The target was RNA 2',3'-cyclic phosphodiesterase from Bacillales.

Target sequence: MISPEKATETPSNAQTSSEMYRLFVGIQLPPDIQRELEKWKGSLQKVLPFQKWTHPQDVHVTLSFLGDASAETANALAIELRQLAAATLPLTLHAEGLGVFGPPAAPSILWAGVAGDLDALAALQREVAGACARHGFPAEARAYRPHLTLARRYRTAAGPFSRAALAVGAPSGGWPVWRVEDIVLYRSHLGRQPAYEPLGVFPFREK

Starting nanobody sequence: QVQLVESGGGLVQPGRSLRLSCAASGYDVYQYSMAWYRQAPGKQRELVASIYWDGDIDYADSVKGRFTISRDNGKNTVYLQMNSLKPEDTAVYYCNVGEPFYWGQGTQVTVSS

This is the structural model for those sequences.
Amino acid sequence: MISPEKATETPSNAQTSSEMYRLFVGIQLPPDIQRELEKWKGSLQKVLPFQKWTHPQDVHVTLSFLGDASAETANALAIELRQLAAATLPLTLHAEGLGVFGPPAAPSILWAGVAGDLDALAALQREVAGACARHGFPAEARAYRPHLTLARRYRTAAGPFSRAALAVGAPSGGWPVWRVEDIVLYRSHLGRQPAYEPLGVFPFREK
Amino acid sequence: QVQLVESGGGLVQPGRSLRLSCAASGYDVYQYSMAWYRQAPGKQRELVASIYWDGDIDYADSVKGRFTISRDNGKNTVYLQMNSLKPEDTAVYYCNVGEPFYWGQGTQVTVSS
Repeated sequence: MISPEKATETPSNAQTSSEMYRLFVGIQLPPDIQRELEKWKGSLQKVLPFQKWTHPQDVHVTLSFLGDASAETANALAIELRQLAAATLPLTLHAEGLGVFGPPAAPSILWAGVAGDLDALAALQREVAGACARHGFPAEARAYRPHLTLARRYRTAAGPFSRAALAVGAPSGGWPVWRVEDIVLYRSHLGRQPAYEPLGVFPFREK
Repeated sequence: QVQLVESGGGLVQPGRSLRLSCAASGYDVYQYSMAWYRQAPGKQRELVASIYWDGDIDYADSVKGRFTISRDNGKNTVYLQMNSLKPEDTAVYYCNVGEPFYWGQGTQVTVSS
């Protein structure tokens, strides 16, 4: 809470020392890819009864999580991310395939796979994770598995989940392909759609 | 290697409260999505509450307003505060992480007069 006279109704100020931002670093999708994915999600929703579908502006490839961070930490990290991005060449990715995480009969996450320049993506991810670790957010020990989260919480009222439902196929125009030319530091906002605010967009090196 | 250890279950009277804990090791609860499930005898395991990596939370309709999921990143622990307990809340409660996929061993909650 901020000062006692403002404890109940005061608008938050990002500069207060007690406020924490829920942060992560990721790869955004260009608007045309967002539109292609939104059309495809319409087809998926007909056969995959998940409860909460990711807003098209929130679909991303995660590089690293920071969790809760102060504004000071976010600013310091942004400086390092800009330098890291300026040394990075663009890469090309595409969506490929569908999968789930969570209990087999009631998955918690529906995702699209990611393919393309995967060695370059993994190298980028290691650099970003290193930057986050230097700012107090240790790198995860498990192997990086890039994906695009499409939906959360399978609705079991439609019966138990079957993996056969994932055979809906590619979008009618093919798997979306895009060029990655930046990384983004995101702030997550509870109860808002879109939930993820880009705090900084860090362009890659042109070549 | 991920390990999930639940605690805090027990026998309580209707209307009372319990707090379940799920201590994680080999897994940073802070960076992942965690959930509580429960299974009553003869029934399928059902979702009770989820807390996602970005802080978003889901509750089953039957527990909304009575149960609260939270996490303490410093203790690497996820909690389920269960208030206004009812006999139909009787079940084994399991902590879950969805990727990599693991269940805890479960803790029994019994609500009975």

All structures here were predicted, and every binding outcome was computed from them rather than measured.

## Mutant 1: positions 30 and 99

The first mutant was p.Tyr30Phe + p.Glu99Ser. Binder Tyr30 lay against target Leu66, Gly67 and Asp68, hydrogen-bonding to the Leu66 backbone. Binder Glu99 touched target Phe101 and made a backbone hydrogen bond with target Arg142.

With both substitutions, the modelled complex appeared far less stable than the starting design, which remained the baseline. No reliable binding arrangement emerged, so contacts could not explain the loss.

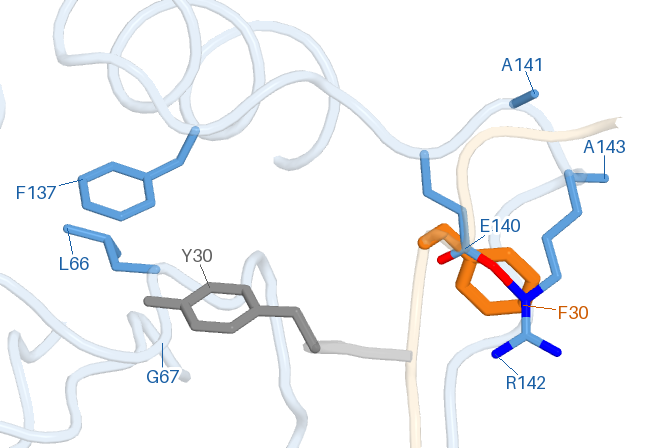
The p.Tyr30Phe substitution overlaid on the baseline pose, with the old side chain gray, the new one orange and target residues, including Leu66 and Gly67, blue. In every panel, a dashed line is a polar contact in that particular model; the discussion ignores those that don't recur across predictions.

## Mutant 2: positions 99 and 101

In p.Glu99Ile + p.Phe101Asp, the binder exchanged the glutamate beside target Phe101 and Arg142, and the ring resting on target Gly102, Pro103 and Pro104.

Introducing the pair was predicted to lower binding sharply. The nanobody could not be placed with confidence. Removing an acid near arginine or putting one against prolines could each have been costly.

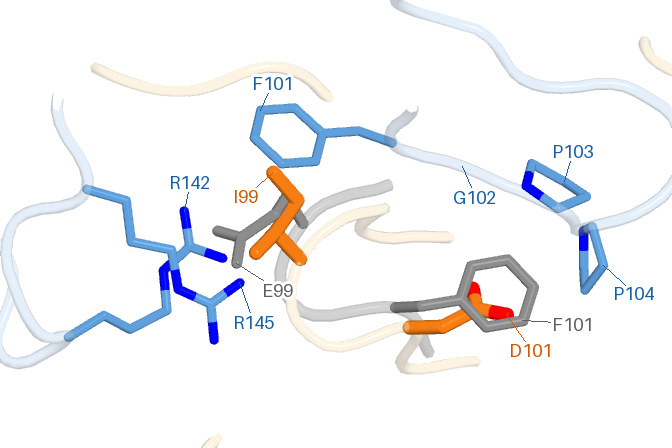
Binder p.Glu99Ile + p.Phe101Asp beside target Phe101, Pro103, Pro104 and Arg142.

## Mutant 3: position 55

The substitution p.Gly55Glu added a side chain where the binder had only grazed target Arg22 and Leu190.

Set against the baseline, it underperformed in the prediction. Glu55 contacted both residues and formed a salt bridge with Arg22, but it also approached target Asp68, and binder Trp103 lost contact with target Pro103. Charge repulsion or the loss of glycine's flexibility may have outweighed the new bridge.

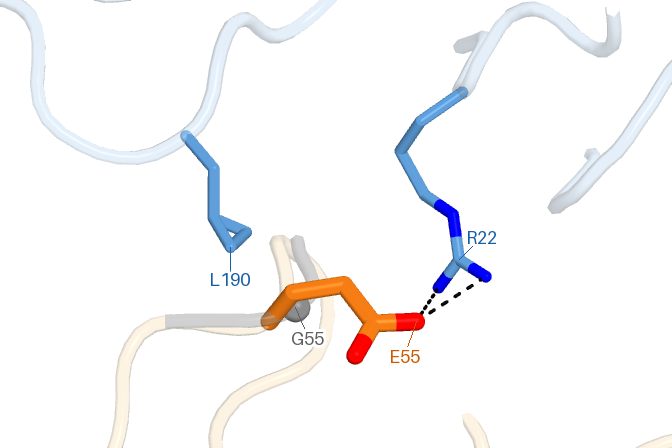
Binder p.Gly55Glu with target Arg22 and Leu190.

## Mutant 4: positions 59 and 100

Next came p.Tyr59Val + p.Pro100Ala. Binder Tyr59 had a backbone hydrogen bond with target Arg153, and binder Pro100 leaned on target Arg142.

This mutant's predicted affinity decreased greatly. Val59 scarcely reached Arg153, Ala100 made no lasting contact, and binder Glu99 lost its backbone bond to Arg142, although the two chains' Phe101 residues now met. Proline may have held the CDR3 loop in shape, but its effect was not isolated.

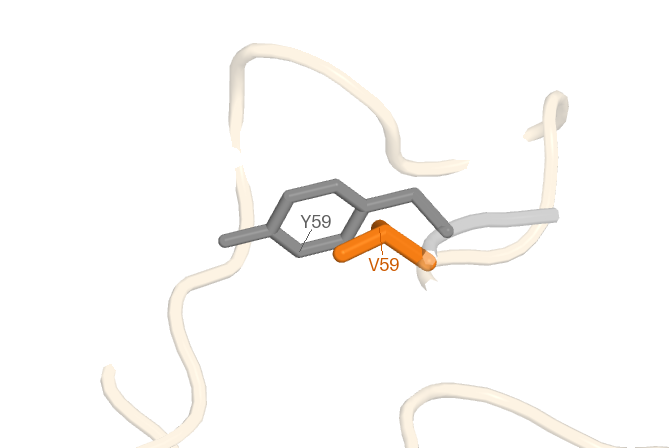
Binder p.Tyr59Val, with no target residue near enough to draw.

## Mutant 5: positions 52 and 54

The pair p.Tyr52Val + p.Asp54Ala altered CDR2. Binder Tyr52 lay against target Ile109 and Arg152, while binder Asp54 formed a salt bridge with Arg152 and hydrogen bonds with target Tyr196 and, through backbone, Ser188.

Computed binding was severely impaired, and no dependable pose was found. The smaller side chains probably removed both aromatic packing and charge pairing around Arg152.

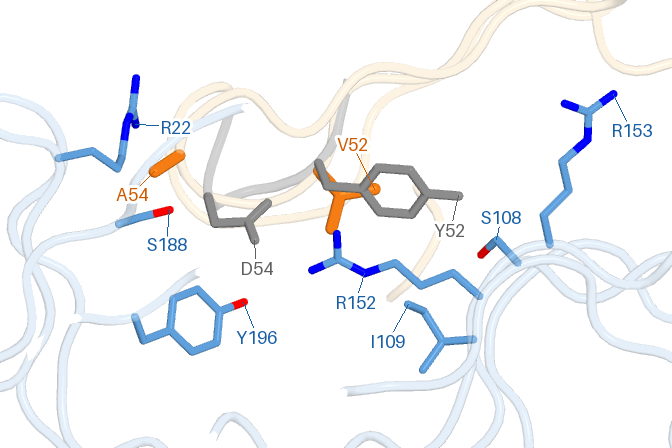
Binder p.Tyr52Val + p.Asp54Ala overlaid on the baseline pose, near target Ile109, Arg152 and Tyr196.

## Mutant 6: position 30

On its own, p.Tyr30Met replaced the binder ring that lay along target Leu66, Gly67 and Asp68.

Given methionine, the nanobody was expected to bind about as well as before, and the baseline stayed. Met30 only brushed target Arg22 and Asp68. The tyrosine's hydrogen bond therefore seemed dispensable, which cast suspicion on p.Glu99Ser in mutant 1.

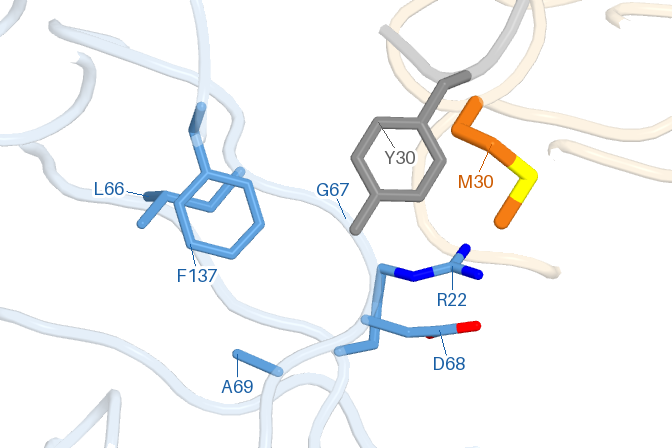
Binder p.Tyr30Met among target Arg22, Leu66, Gly67 and Asp68.

## Mutant 7: position 55

With p.Gly55Trp, the largest side chain replaced the binder glycine that lightly touched target Arg22 and Leu190.

Carrying it, the modelled complex appeared much less stable than the baseline and had no convincing pose. Since glutamate had also fared poorly, this position probably needed glycine's small size or backbone freedom.

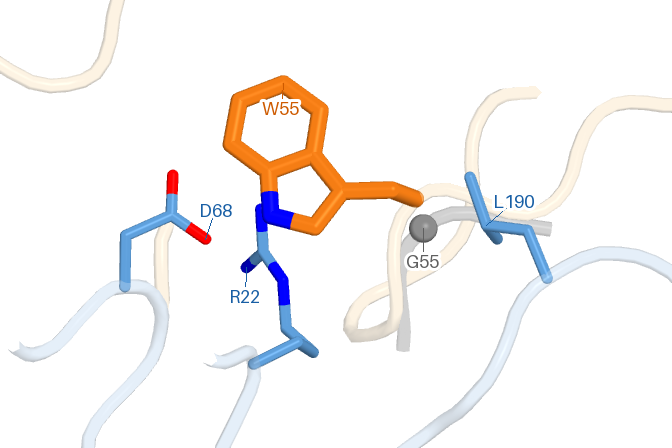
Binder p.Gly55Trp overlaid on the baseline pose, beside target Arg22, Asp68 and Leu190.

## Mutant 8: position 98

The substitution p.Gly98Asp changed a CDR3 residue whose backbone was hydrogen-bonded to that of target Gly102.

Introducing it was predicted to raise binding, and this mutant became the baseline. Asp98 kept the backbone bond, settled against target Phe101 and hydrogen-bonded to target Ser108. The gain likely came from adding side-chain contacts without disturbing the main-chain pairing.

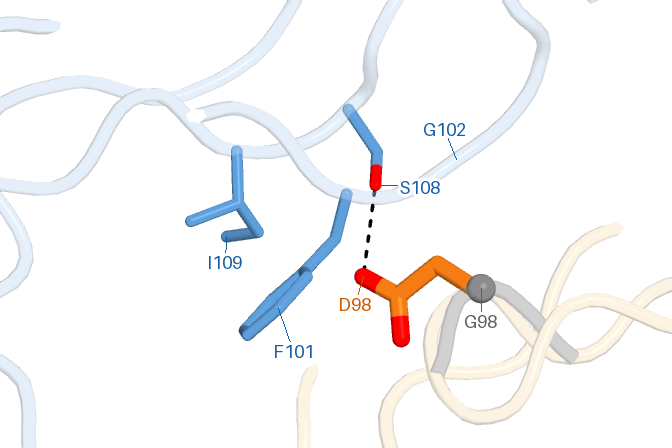
Binder p.Gly98Asp with target Phe101, Gly102 and Ser108.

## Mutant 9: positions 33 and 101

In p.Ser33Asn + p.Phe101Tyr, the binder's serine had no consistent partner, while its phenylalanine covered target Gly102, Pro103 and Pro104.

The pair outperformed the baseline in the prediction and was carried forward. Asn33 just reached target Ile109, and Tyr101 kept the ring's contacts. Binder Gln31 gained a backbone hydrogen bond with target Arg142 and binder Asp98 packed against target Ser108, though binder Trp53 left target His60. Small loop adjustments may explain the gain, which neither substitution could claim alone.

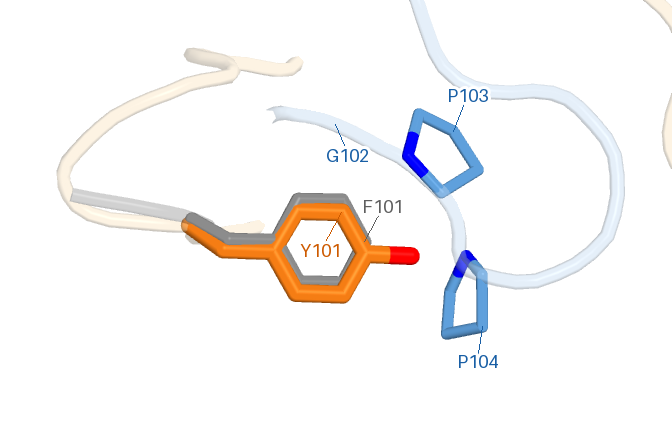
Binder p.Phe101Tyr against target Gly102, Pro103 and Pro104.

## Mutant 10: positions 58 and 100

This mutant combined p.Asp58Glu + p.Pro100Phe. Binder Asp58 formed a salt bridge with target Lys52 and touched target Arg153, and binder Pro100 now only skimmed target Arg142.

Predicted affinity decreased steeply, leaving no trustworthy pose to inspect. As in mutant 4, replacing the proline may have disturbed CDR3.

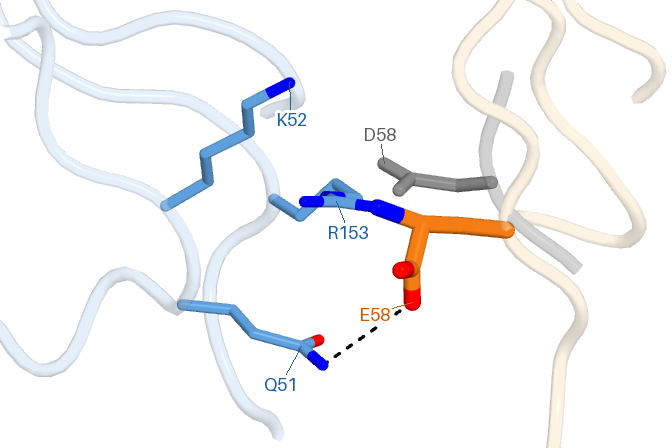
Binder p.Asp58Glu near target Gln51, Lys52 and Arg153.

## Mutant 11: positions 52 and 54

The pair p.Tyr52Asp + p.Asp54Tyr swapped two binder residues: the ring on target Ile109 and Arg152, and the acid bonded to target Arg152 and Tyr196.

Modelled binding was greatly impaired. Yet Asp52 formed a salt bridge with Arg152, and Tyr54 reached target Phe24, His60, Thr62, Phe65 and Tyr196. Among other losses, binder Trp53 parted from Tyr196, suggesting that the new tyrosine competed for its site. New contacts need not make up for those they displace.

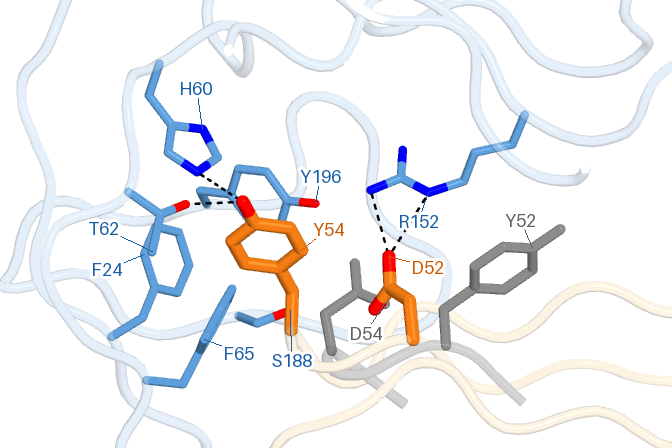
Binder p.Tyr52Asp + p.Asp54Tyr amid target Phe24, His60, Phe65, Arg152 and Tyr196.

## Mutant 12: positions 56 and 99

Two binder acids were neutralized in p.Asp56Asn + p.Glu99Thr. Asp56 had salt bridges with target Lys52 and Arg152, and Glu99 now had one with target Arg145.

With these substitutions, the predicted complex appeared far less stable than the baseline, and its geometry was uncertain. This basic surface probably favored negative charge at one or both positions.

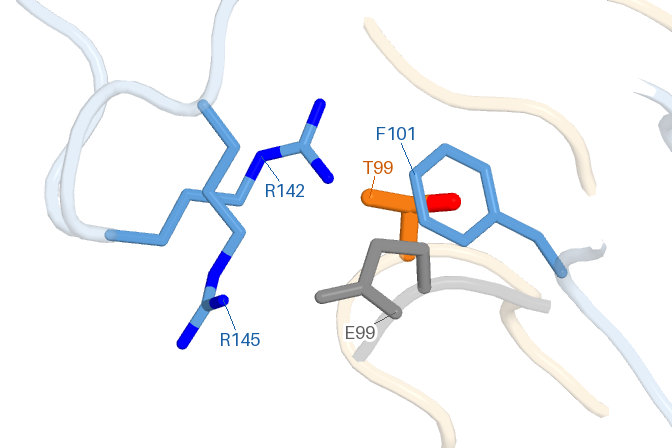
Binder p.Glu99Thr beside target Phe101, Arg142 and Arg145.

## Mutant 13: positions 28 and 29

The pair p.Asp28Leu + p.Val29Ile changed two CDR1 residues, neither in regular contact with the target.

Introducing them was predicted to raise binding, and both joined the baseline. Leu28 rested on target Pro138, while Ile29 still had no partner. Binder Asp58 gained a salt bridge with target Arg153 but lost packing against target Lys52, and binder Tyr59 lost its backbone bond to Arg153. The nonpolar leucine–proline contact plausibly helped, although leucine was not tested alone.

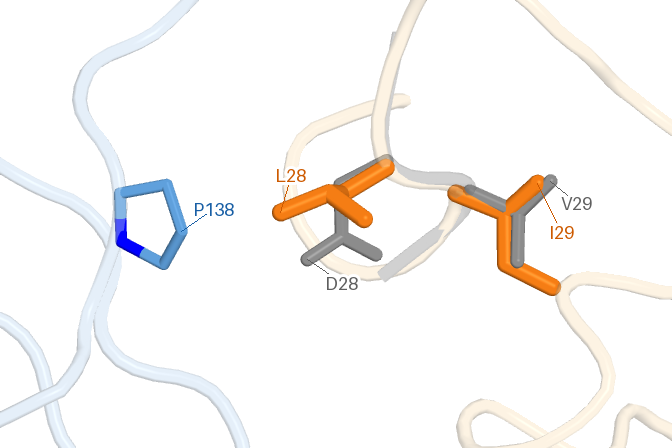
Binder p.Asp28Leu + p.Val29Ile with target Pro138.

## Mutant 14: positions 30 and 33

In p.Tyr30Thr + p.Asn33Trp, the binder's tyrosine had lain on target Leu66 and Gly67, and its asparagine had grazed target Ile109.

The pair fell far short of the baseline in the prediction. Thr30 hardly met target Phe65, and Trp33 pressed on target Ser108. Binder Leu28 gained a backbone bond with target Glu140, but binder Gln31 lost its bonds to target Pro138 and Arg142, and binder Tyr32 left Arg142. Redistributing bulk probably shifted CDR1.

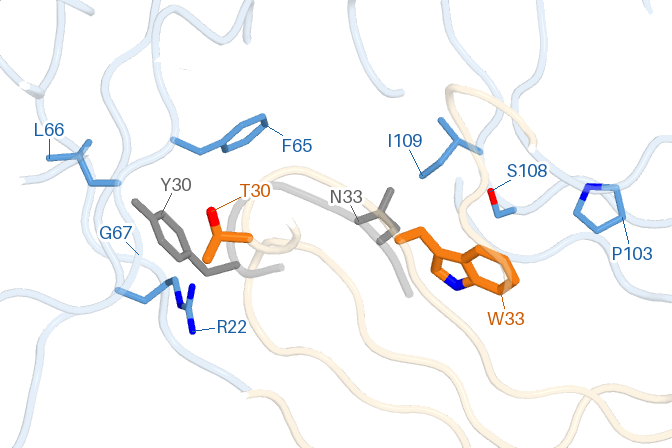
Binder p.Tyr30Thr + p.Asn33Trp near target Phe65, Leu66, Ser108 and Ile109.

## Mutant 15: position 58

Here p.Asp58Glu alone lengthened the binder acid that bridged target Lys52 and Arg153.

Predicted affinity was about maintained, and the baseline was unchanged. Glu58 kept the Arg153 bridge but not the one to Lys52. Binder Ile57 also lost its backbone bond to Lys52, and binder Glu99 a salt bridge with target Arg142. Either acid seemed adequate, pointing to p.Pro100Phe as the likelier problem in mutant 10.

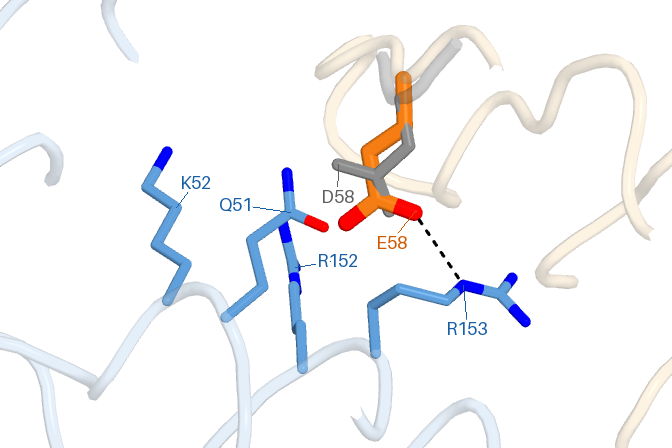
Binder p.Asp58Glu with target Lys52, Arg152 and Arg153.

## Mutant 16: positions 30 and 98

The pair p.Tyr30Ser + p.Asp98Gly trimmed the binder's ring on target Leu66 and Gly67 and removed its acid on target Phe101 and Ser108.

Computed binding was heavily impaired. Ser30 merely brushed target Arg22, Gly98 kept only the backbone bond to target Gly102, and salt bridges to target Arg142 and Arg153 disappeared. Undoing the gain of mutant 8 likely contributed, and serine may have added to the cost.

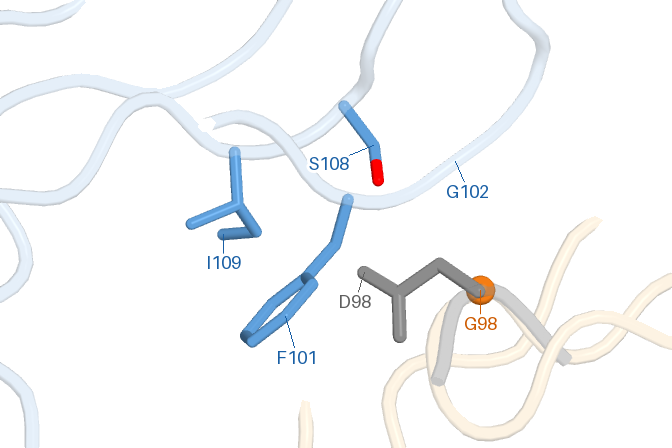
Binder p.Asp98Gly beside target Phe101, Gly102 and Ser108.

## Mutant 17: positions 54 and 98

With p.Asp54Ser + p.Asp98Trp, the binder exchanged one aspartate bonded to target Arg152 and Tyr196 and another bonded to target Gly102 and Ser108.

Given this pair, the nanobody was expected to bind much worse. Trp98 kept both hydrogen bonds and reached target Ile109, but Ser54 made only a backbone bond with target Arg22. Binder Tyr52 left Ile109, and binder Asp56 and Ile57 lost their bonds to target Lys52. CDR2 seemed to loosen, whether from the missing acid or the added bulk.

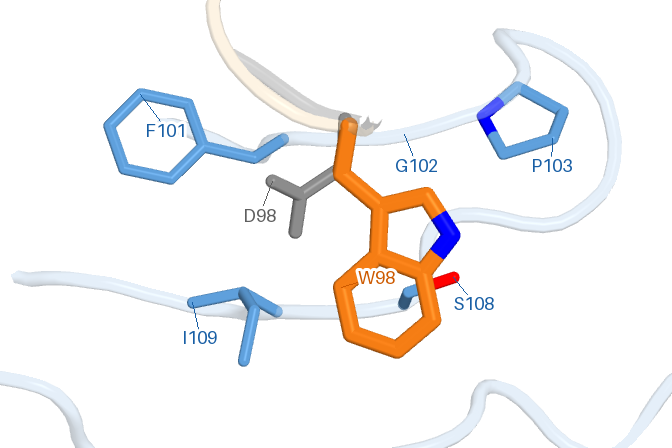
Binder p.Asp98Trp among target Phe101, Gly102, Ser108 and Ile109.

## Mutant 18: positions 28 and 58

The pair p.Leu28Tyr + p.Asp58Glu altered the binder's leucine on target Pro138 and its acid between target Lys52 and Arg153.

Carrying both, the modelled complex appeared about as stable as the baseline, which was retained. Tyr28 still lay on Pro138 and Glu58 still paired with Arg153, although bonds to Lys52 were lost. The proline apparently accepted either an aliphatic or an aromatic partner.

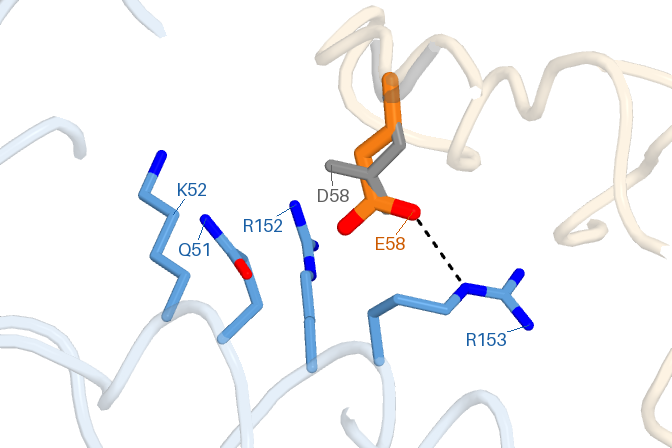
Binder p.Asp58Glu alongside target Gln51, Lys52 and Arg153.

## What the predictions favored

The best design carried p.Asp28Leu + p.Val29Ile + p.Ser33Asn + p.Gly98Asp + p.Phe101Tyr, from mutants 8, 9 and 13. It was predicted to bind far better than the starting nanobody, with a confidently modelled interface.

Final sequence: QVQLVESGGGLVQPGRSLRLSCAASGYLIYQYNMAWYRQAPGKQRELVASIYWDGDIDYADSVKGRFTISRDNGKNTVYLQMNSLKPEDTAVYYCNVDEPYYWGQGTQVTVSS

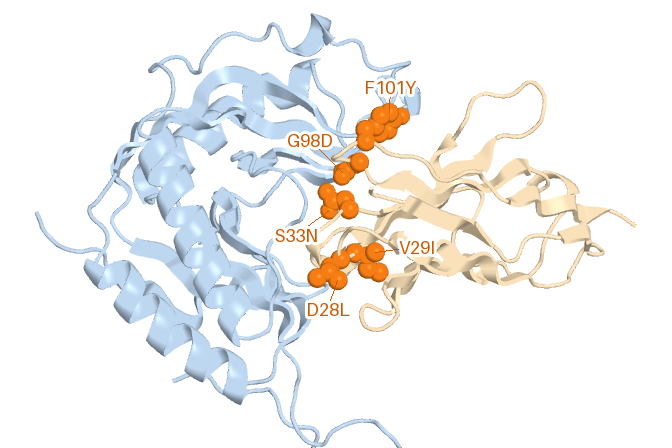
The whole final complex, with the target pale blue, the binder pale orange and the substituted side chains as orange spheres.

The predictions favored acids facing the target's basic residues: binder Asp54 and Asp56 at target Arg152, Asp56 also at target Lys52, aspartate or glutamate at binder position 58 for target Arg153, and binder Glu99 at target Arg142 and Arg145. Binder Asp98, hydrogen-bonded to target Ser108, was the only gain traced to a single substitution.

They also favored rings on nonpolar surfaces: binder Tyr52 on target Ile109, the unvaried binder Trp53 on target Phe24, Phe65 and Tyr196, and an aromatic residue at binder position 101 over target Pro103 and Pro104. In CDR1, leucine or tyrosine at position 28 suited target Pro138, and position 30 accepted tyrosine or methionine.

The clearest change to avoid was a large or acidic side chain in place of binder Gly55. Replacing binder Pro100, removing the interface acids, swapping binder residues 52 and 54, and shrinking binder position 30 to serine or threonine were also disfavored, although each was tested only within a pair of substitutions.